A largely helical protein surface that mixes nonpolar side chains with polar and charged ones sets a binder two tasks: it must cover the former closely, and it must repay the latter for any water it displaces. Here the surface belongs to a STAS/SEC14 domain-containing protein from Hymenobacter, and the binder is an antibody Fv.

Target sequence: MLDNPALLILGSTPALSVYYDAENQWLYADWQGAYKAGTAHRSAQLLVQCLQSYPCQKLLNSTLQVTSSWNGKEKWAGETLFPLLASFGIRYIACVYSKQWPARHSLDVAMEYTTQPFIVSFDDLATAYSWLQQTG

Starting Fv: VH: EVQLVESGGGLVQPGGSLRLSCAASGFTFSNNAIHWVRQAPGKGLEWVAKIYPGVGTAYYADSVKGRFTISADTSKNTAYLQMNSLRAEDTAVYYCSRSDLLLVDLGMDYWGQGTLVTVSS VL: DIQMTQSPSSLSASVGDRVTITCRASQDDDILVAWYQQKPGKAPKLLIYSDDTLASGVPSRFSGSRSGTDFTLTISSLQPEDFATYYCQQSWDSPPRTFGQGTKVEIK

Co-folded model of the target and the binder:
């Protein structure tokens, strides 16, 4: 993804960088790397803190740079993370698949556990971005 | 001050129904998960269900799935547990509790005093 | 689903003793555990969350720790008000939020 001067970095964990997109008024979550134990809680905490500071209804959620399966956290994502984000106002998520097959499969599995918010998955960031602009 | 007050417990026959209420005050209801936890006489704690009140997403223990429904009314700051097809093993004190979603649902820091449900012929 | 196996089921101790209670999760790490105290006829009280963080107003004689899937509650110097039943709970990962079966701490 090219640098966008309207993006404000809000914080990071080893697995996640979170930005506010001031032009579109949404959060951008950029996940990266192989799954590491202990990062799920820290990353969820960061996202909740960002939503408290920058309330919004839309999340651009990229796993494009994720290099491994989620090592069993697919159910947690669908049943805990996504409903948590919805509780703080997120209504729409555009998810971007990783190019790595294990991580791609993990997103598909997580979607099977997810009832809220409304989530659509895309193969590339630009398509996800355009869809998220037009939604809502 | 944070308060949770359960009501609706009582005596019911097997196969019957009850609706429990959990009236909450002193905190922002939609920023908290609400749980039901039960304790049979002389036994340990058993988690029953939780709800994210703002969005209505709910989860259940296998022992009650299909028979119990948790719901919330954010305009009344009240959660409910609808219990159908009650069985003797559902006899317990039912507690409601909250967990602060700003602490990312890590623990149940406030509990009500419980309401007794007795399922007996 | 993650099962929490708590040991011992009961113990007897004297005021001033160091007391240790262990809870084992049936699955992988990257869960978080909470500990509760319950006295007869009362609702449970949160002592520790996130494995080792003291809840507000909890005395510093209580502490929590983990090693892999083993989680430990320690009371460094038991006081008369600490005679109660203690429960661990898996409090982070996917539902259900499973409790251990409890440990009763009795006066010797």
């Amino acid at each position: 993804m090219l640098d966008n001067p309207a993006l404000l970095i809000l914080g990071s964990t080893p697995a996640l960088s979170v930005y506010y997109d001031a032009e579109n008024q949404w959060l951008y979550a950029d996940w990266q790397g192989a799954y590491k134990a202990g990062t799920a809680h820290r990353s969820a905490q960061l996202l909740v803190q960002c939503l408290q500071s920058y309330p919004c209804q839309k999340l651009l959620n990229s796993t494009l740079q994720v290099t491994s399966s989620w090592n069993g956290k697919e159910k947690w994502a669908g049943e805990t993370l996504f409903p948590l984000l919805a509780s703080f106002g997120i209504r729409y998520i555009a998810c971007v698949y990783s190019k790595q097959w294990p991580a791609r499969h993990s997103l598909d599995v997580a979607m099977e556990y997810t009832t809220q918010p409304f989530i659509v998955s895309f193969d590339d960031l630009a398509t996800a971005y355009s869809w998220l602009q037009q939604t809502g | 001050e944070v308060q949770l007050v359960e009501s609706g417990g009582g005596l019911v026959q097997p196969g019957g129904s009850l609706r429990l209420s959990c009236a909450a005050s002193g905190f922002t209801f939609s920023n908290n998960a609400i749980h039901w936890v039960r304790q049979a006489p002389g036994k340990g704690l058993e988690w029953v269900a939780k709800i994210y009140p703002g969005v209505g997403t709910a989860y259940y223990a296998d022992s009650v799935k299909g028979r119990f429904t948790i719901s919330a009314d954010t305009s009344k700051n009240t959660a409910y547990l609808q219990m159908n097809s009650l069985r003797a093993e559902d006899t317990a004190v039912y507690y409601c509790s909250r967990s602060d979603l700003l602490l990312v649902d890590l623990g149940m820091d406030y509990w009500g005093q419980g309401t007794l449900v007795t399922v007996s012929s | 689903d993650i099962q929490m196996t708590q040991s011992p089921s009961s113990l007897s101790a004297s005021v001033g003793d160091r007391v240790t209670i262990t809870c084992r999760a049936s699955q992988d790490d990257d869960i978080l555990v909470a500990w509760y105290q319950q006295k007869p006829g009362k609702a449970p009280k949160l002592l520790i969350y996130s494995d080792d963080t003291l809840a507000s107003g909890v005395p510093s004689r209580f502490s929590g720790s983990r090693s892999g899937t083993d989680f430990t509650l320690t009371i460094s110097s038991l006081q008369p008000e600490d005679f109660a039943t203690y429960y661990c709970q898996q409090s982070w990962d996917s539902p259900p939020r499973t409790f251990g079966q409890g440990t009763k701490v009795e006066i010797k």

Every structure and outcome below is a prediction, with no affinity measurement behind it. Numbering runs sequentially along each chain instead of following an antibody scheme. Binder residues are marked HC (heavy chain) or LC (light chain), and unmarked residues belong to the target.

At the outset, the heavy chain lies against the helical residues P83, L84, A86 and F88 and reaches across to H41, Q45 and Q52. The light chain meets H41, the loop from Y35 to G38, and K73, K75 and W76. Each candidate carries one mutation and is compared with the parent, the best design up to that point.

## Candidate 1: LC D30G

As a result of LC D30G, much of the predicted affinity is lost. In CDR-L1, the aspartate hydrogen-bonds to Y35 and the backbone of G38 and rests against Y35, A37 and K73, while its own backbone bonds to K73. Glycine only grazes these neighbours. The carboxylate probably anchors the target loop, and glycine may also loosen the CDR. The parent stands.

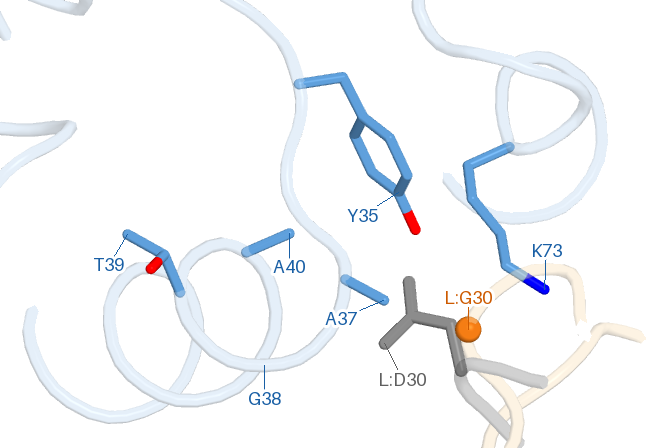
LC D30G near Y35, A37, G38 and K73, with the old side chain in gray, the new in orange and target residues in blue. These views use one predicted model apiece and draw its polar contacts as dashes; only those that persist from model to model count as bonds in the text.

## Candidate 2: HC Y52S

With HC Y52S applied, predicted binding is sharply reduced. The CDR-H2 tyrosine lies against P83, a typical pairing of an aromatic face with a proline ring. The serine variant cannot be placed on the target with confidence, so its contacts are unknown, but so small a side chain would presumably leave the proline uncovered. Tyrosine stays.

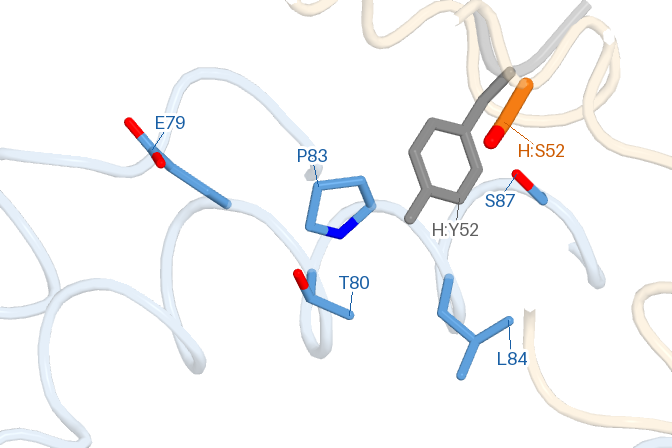
HC Y52S, laid onto the parent's pose, near T80, P83 and L84.

## Candidate 3: HC L102R

With HC L102R installed, the Fv is expected to prove a superior binder. Leucine at this CDR-H3 position contacts Q52 and F88, and arginine does the same, so the contacts alone do not explain the gain. Arginine may suit this half-polar spot because its aliphatic stem can cover the phenyl ring while its tip remains hydrated. This candidate becomes the parent.

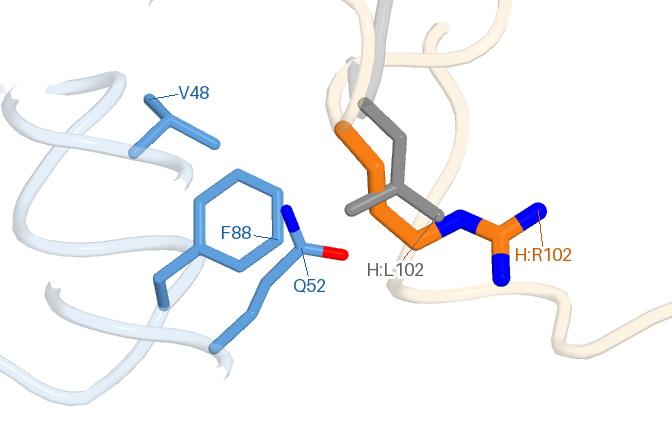
HC L102R beside V48, Q52 and F88.

## Candidate 4: HC Y52F

HC Y52F seems, in the model, to help binding. In the current parent the tyrosine covers both P83 and L84, and phenylalanine keeps both contacts. Set beside the serine result, this suggests that the ring does the work. The hydroxyl has no apparent hydrogen-bond partner on the target, and removing it may spare the cost of desolvating it. The mutation is carried forward with HC L102R.

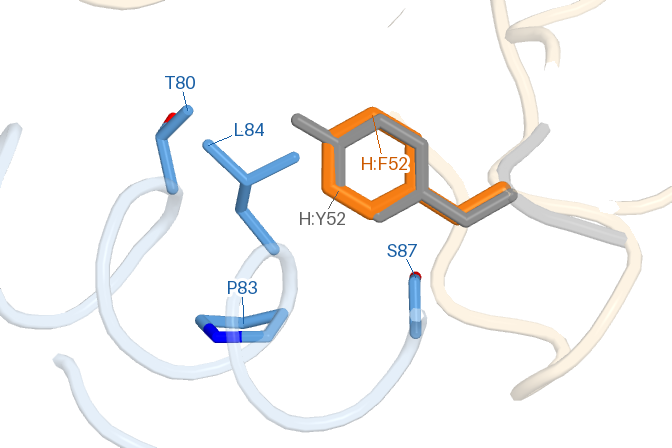
HC Y52F beside T80, P83, L84 and S87.

## Candidate 5: HC D105K

Introduced into the parent, HC D105K produces a loss in predicted binding. The CDR-H3 aspartate touches H41 and hydrogen-bonds to it, whereas lysine only touches it. HC F52 also loses L84, and HC V104 loses A44 and V48. The light chain gains contacts, including a salt bridge from LC D1 to K75, but these apparently cannot offset the charge reversal and the poorer nonpolar packing. The mutation is dropped.

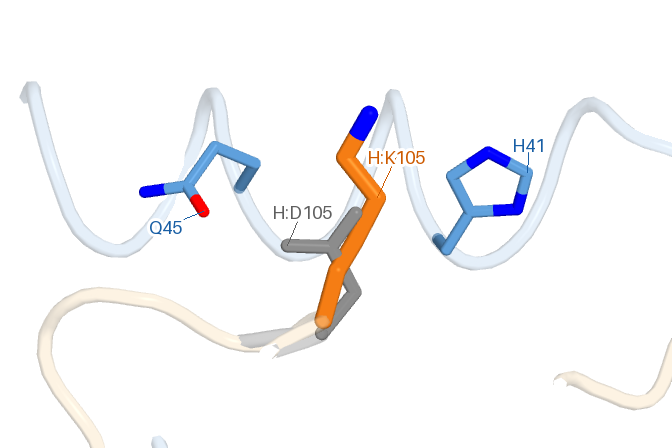
HC D105K near H41 and Q45.

## Candidate 6: HC D105E

In the presence of HC D105E, modelled binding appears enhanced. Glutamate gives up the aspartate's contacts with H41 and merely brushes T80. Its neighbours take over: HC V104 and HC L106 now lie against H41, and the HC V104 backbone hydrogen-bonds to it, although the valine loses V48. The benefit is therefore likely indirect, with the longer acid keeping the charge while letting the loop settle around the histidine. This candidate is the new parent.

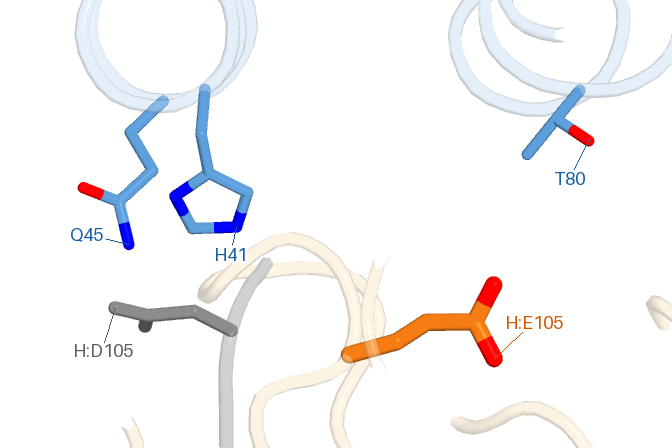
HC D105E near H41, Q45 and T80.

## Candidate 7: HC L103N

As a result of HC L103N, computed affinity is lost. This CDR-H3 leucine engages the target through a backbone hydrogen bond to Q45, a residue that asparagine scarcely reaches. The backbones of HC R102 and HC V104 bond to Q45 instead, and HC E105 bonds to H41. Meanwhile HC F52, HC V55 and HC T57 lose packing on L84, Q116 and P83, respectively. Leucine may help hold the loop in a shape that keeps CDR-H2 seated, and it is retained.

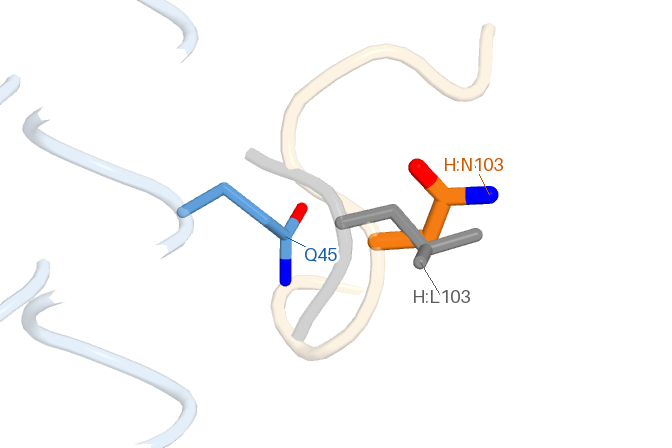
HC L103N beside Q45.

## Candidate 8: HC F52H

With HC F52H applied, binding is predicted to be greatly reduced. Phenylalanine covers P83 and L84, but histidine makes no stable target contact. HC V55 loses A86, HC T57 loses P83, and the HC V104 bond to H41 disappears. Aromaticity alone seems insufficient: the four residues tried here point to a need for a large, mostly nonpolar ring. The parent is kept.

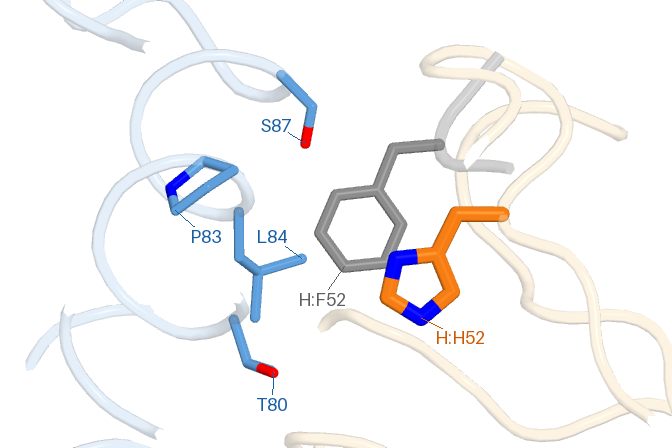
HC F52H near T80, P83, L84 and S87.

## Candidate 9: LC D93G

With LC D93G installed, the Fv is expected to be a roughly equivalent binder. The CDR-L3 aspartate forms a salt bridge with K73, while glycine makes only glancing contact with K73 and W76. LC W92 loses its hydrogen bond to H41 and LC S94 its packing on W76, but the LC D29 backbone picks up K73. Surface ion pairs compete with water, which may be why this one is dispensable. With no gain, the parent stands.

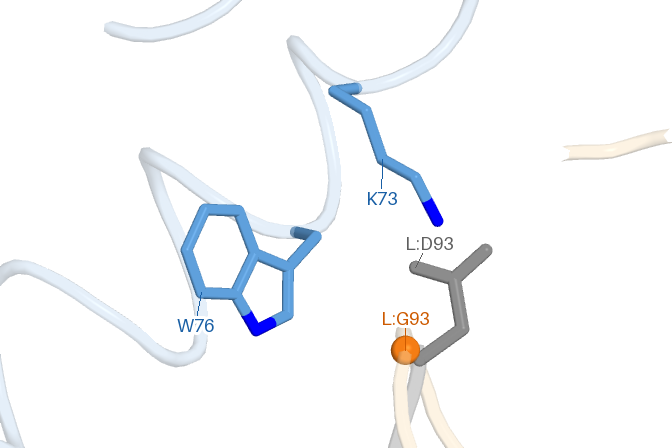
LC D93G near K73 and W76.

## Candidate 10: HC N31L

HC N31L seems not to matter for predicted binding. Asparagine in CDR-H1 hardly reaches F88, and leucine makes proper contact with it. The pairing is chemically sensible, but HC L101 and HC R102 already cover that ring, so a third partner may add little. The mutation is not carried forward.

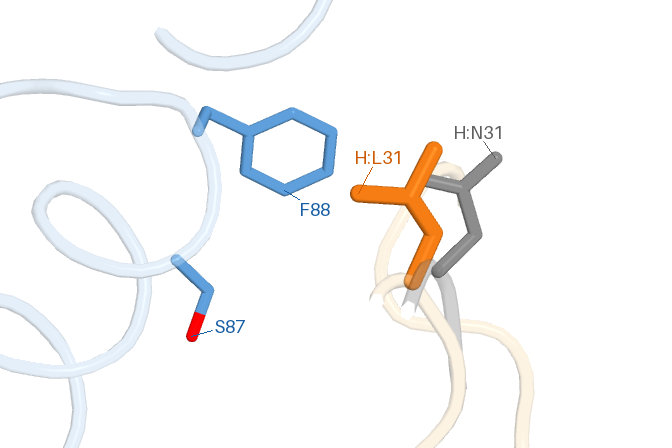
HC N31L beside S87 and F88.

## Candidate 11: HC Y59L

Introduced into the parent, HC Y59L produces essentially no net change in computed binding. The CDR-H2 tyrosine rests on E79 and hydrogen-bonds to its backbone, and leucine keeps only the packing. LC W92 also loses its bond to H41 and its contact with K73, and LC S94 its bond to the W76 backbone. These interactions appear to contribute little on balance. Tyrosine remains.

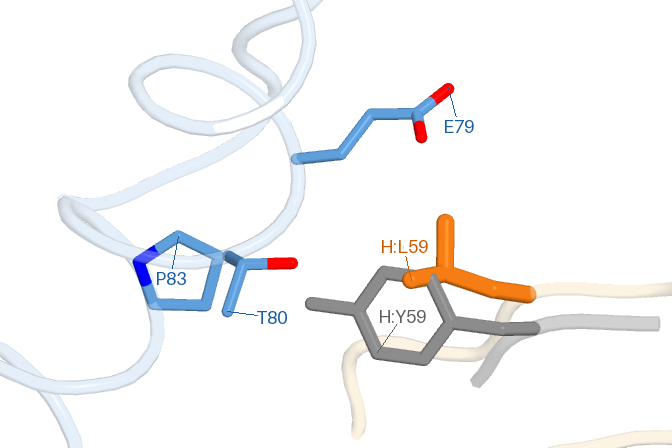
HC Y59L near E79, T80 and P83.

## Candidate 12: LC W92Q

In the presence of LC W92Q, predicted binding appears diminished. The CDR-L3 tryptophan spans A40, H41, K73 and W76 and hydrogen-bonds to H41, whereas glutamine just skims K73 and W76. Also lost are the HC V104 bond to H41, the LC D93 salt bridge and a bond from LC S94 to E79. Since candidates 9 and 11 tolerate losing the tryptophan's hydrogen bond, the indole's broad surface is probably what counts. The parent is unchanged.

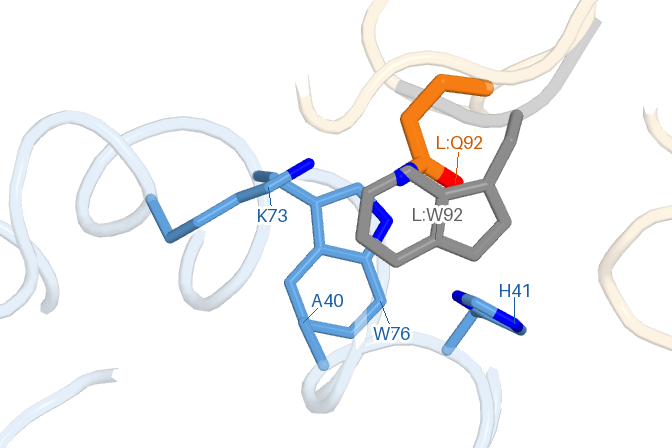
LC W92Q among A40, H41, K73 and W76.

## Candidate 13: HC L101K

As a result of HC L101K, predicted affinity falls steeply. This CDR-H3 leucine sits against L84 and F88. The lysine variant yields no reliable model of the complex, so the cause can only be inferred: a charge between two nonpolar side chains would be costly to bury. Adjacent HC R102 accommodates a cation, but it has polar Q52 beside it. Leucine stays.

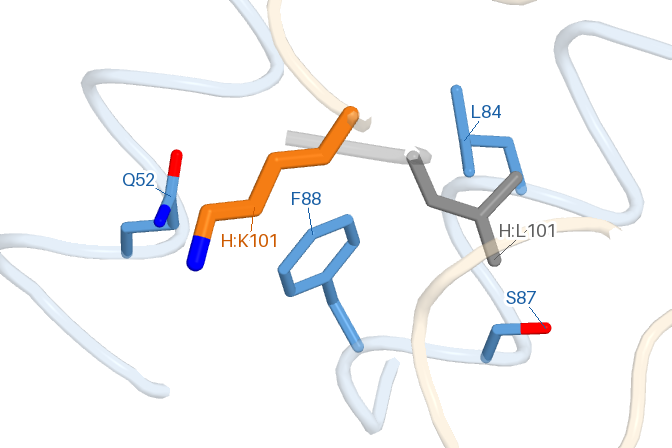
HC L101K near Q52, L84, S87 and F88.

## Candidate 14: HC V55Q

With HC V55Q applied, modelled binding is strongly reduced. The CDR-H2 valine fits against A86, S87 and Q116, and its backbone hydrogen-bonds to Q116. Glutamine keeps A86 and S87 and adds a bond to the A86 backbone, but loses Q116 altogether. Across the interface, LC W92 loses its bond to H41, and LC S94 loses W76 packing and its bond to E79. The longer, polar side chain may shift the whole Fv. The mutation is set aside.

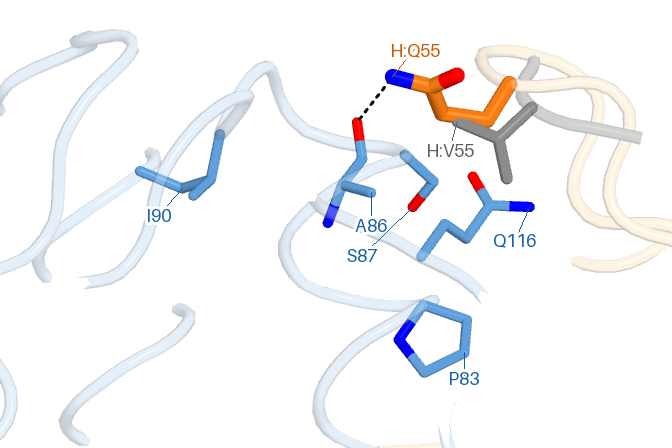
HC V55Q near A86, S87 and Q116.

## Candidate 15: HC E105Y

With HC E105Y installed, the Fv is expected to prove a far inferior binder. Glutamate stays almost clear of the target, but tyrosine presses on H41, and HC V104 loses both its packing and its hydrogen bond there. The backbone bond to Q45 passes from HC L103 to HC R102 and HC V104. Taken together, the variants at this position suggest a preference for an acid, ideally one that leaves H41 to its neighbours. The parent is retained.

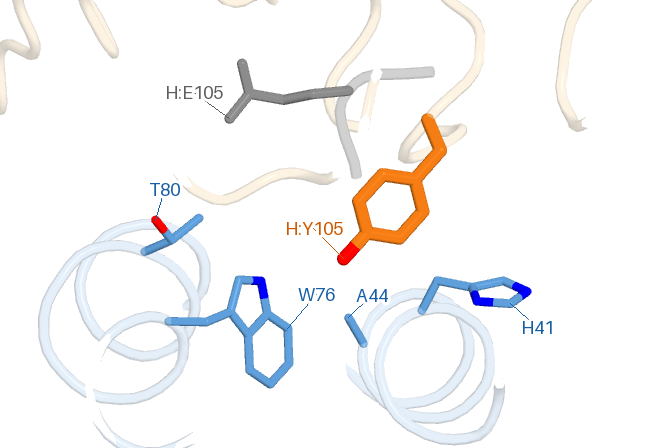
HC E105Y near H41, A44, W76 and T80.

## What the predictions favor

The best design is candidate 6, which carries HC Y52F/L102R/D105E. It is predicted to bind far better than the starting Fv, and its interface is modelled with confidence.

Final Fv: VH: EVQLVESGGGLVQPGGSLRLSCAASGFTFSNNAIHWVRQAPGKGLEWVAKIFPGVGTAYYADSVKGRFTISADTSKNTAYLQMNSLRAEDTAVYYCSRSDLRLVELGMDYWGQGTLVTVSS VL: DIQMTQSPSSLSASVGDRVTITCRASQDDDILVAWYQQKPGKAPKLLIYSDDTLASGVPSRFSGSRSGTDFTLTISSLQPEDFATYYCQQSWDSPPRTFGQGTKVEIK

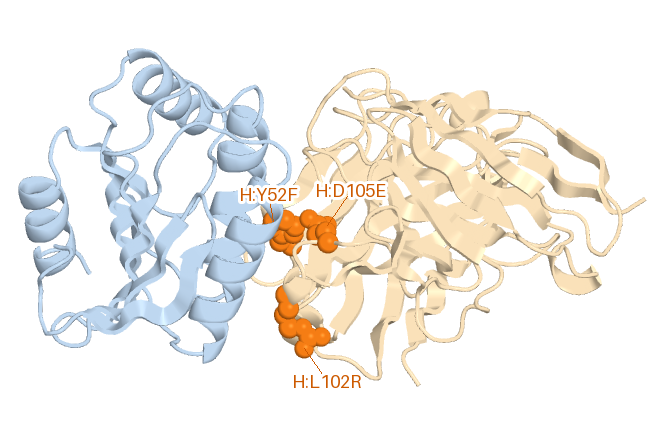
The final complex, with the target in pale blue, the binder in pale orange and side chains that differ from the start as orange spheres.

The predictions favor close nonpolar cover for the helix bearing P83, L84, A86 and F88: phenylalanine at HC 52, leucine at HC 101 and a compact valine at HC 55, which also reaches Q116. Where F88 meets Q52, arginine at HC 102 is preferred to leucine. Around H41 and Q45, they favor leucine at HC 103 and glutamate at HC 105, with HC V104 against the histidine. The light chain needs aspartate at LC 30 for the Y35–G38 loop and a broad indole at LC 92 between H41 and W76. HC 31, HC 59 and LC 93 each tolerate the one substitution tried.

The changes to avoid are small or strongly polar side chains over P83, a charge against L84, a long polar group at HC 55, lysine or tyrosine at HC 105, and removal of the light chain's two anchors. In these models, an added hydrogen bond does not make up for disturbed packing.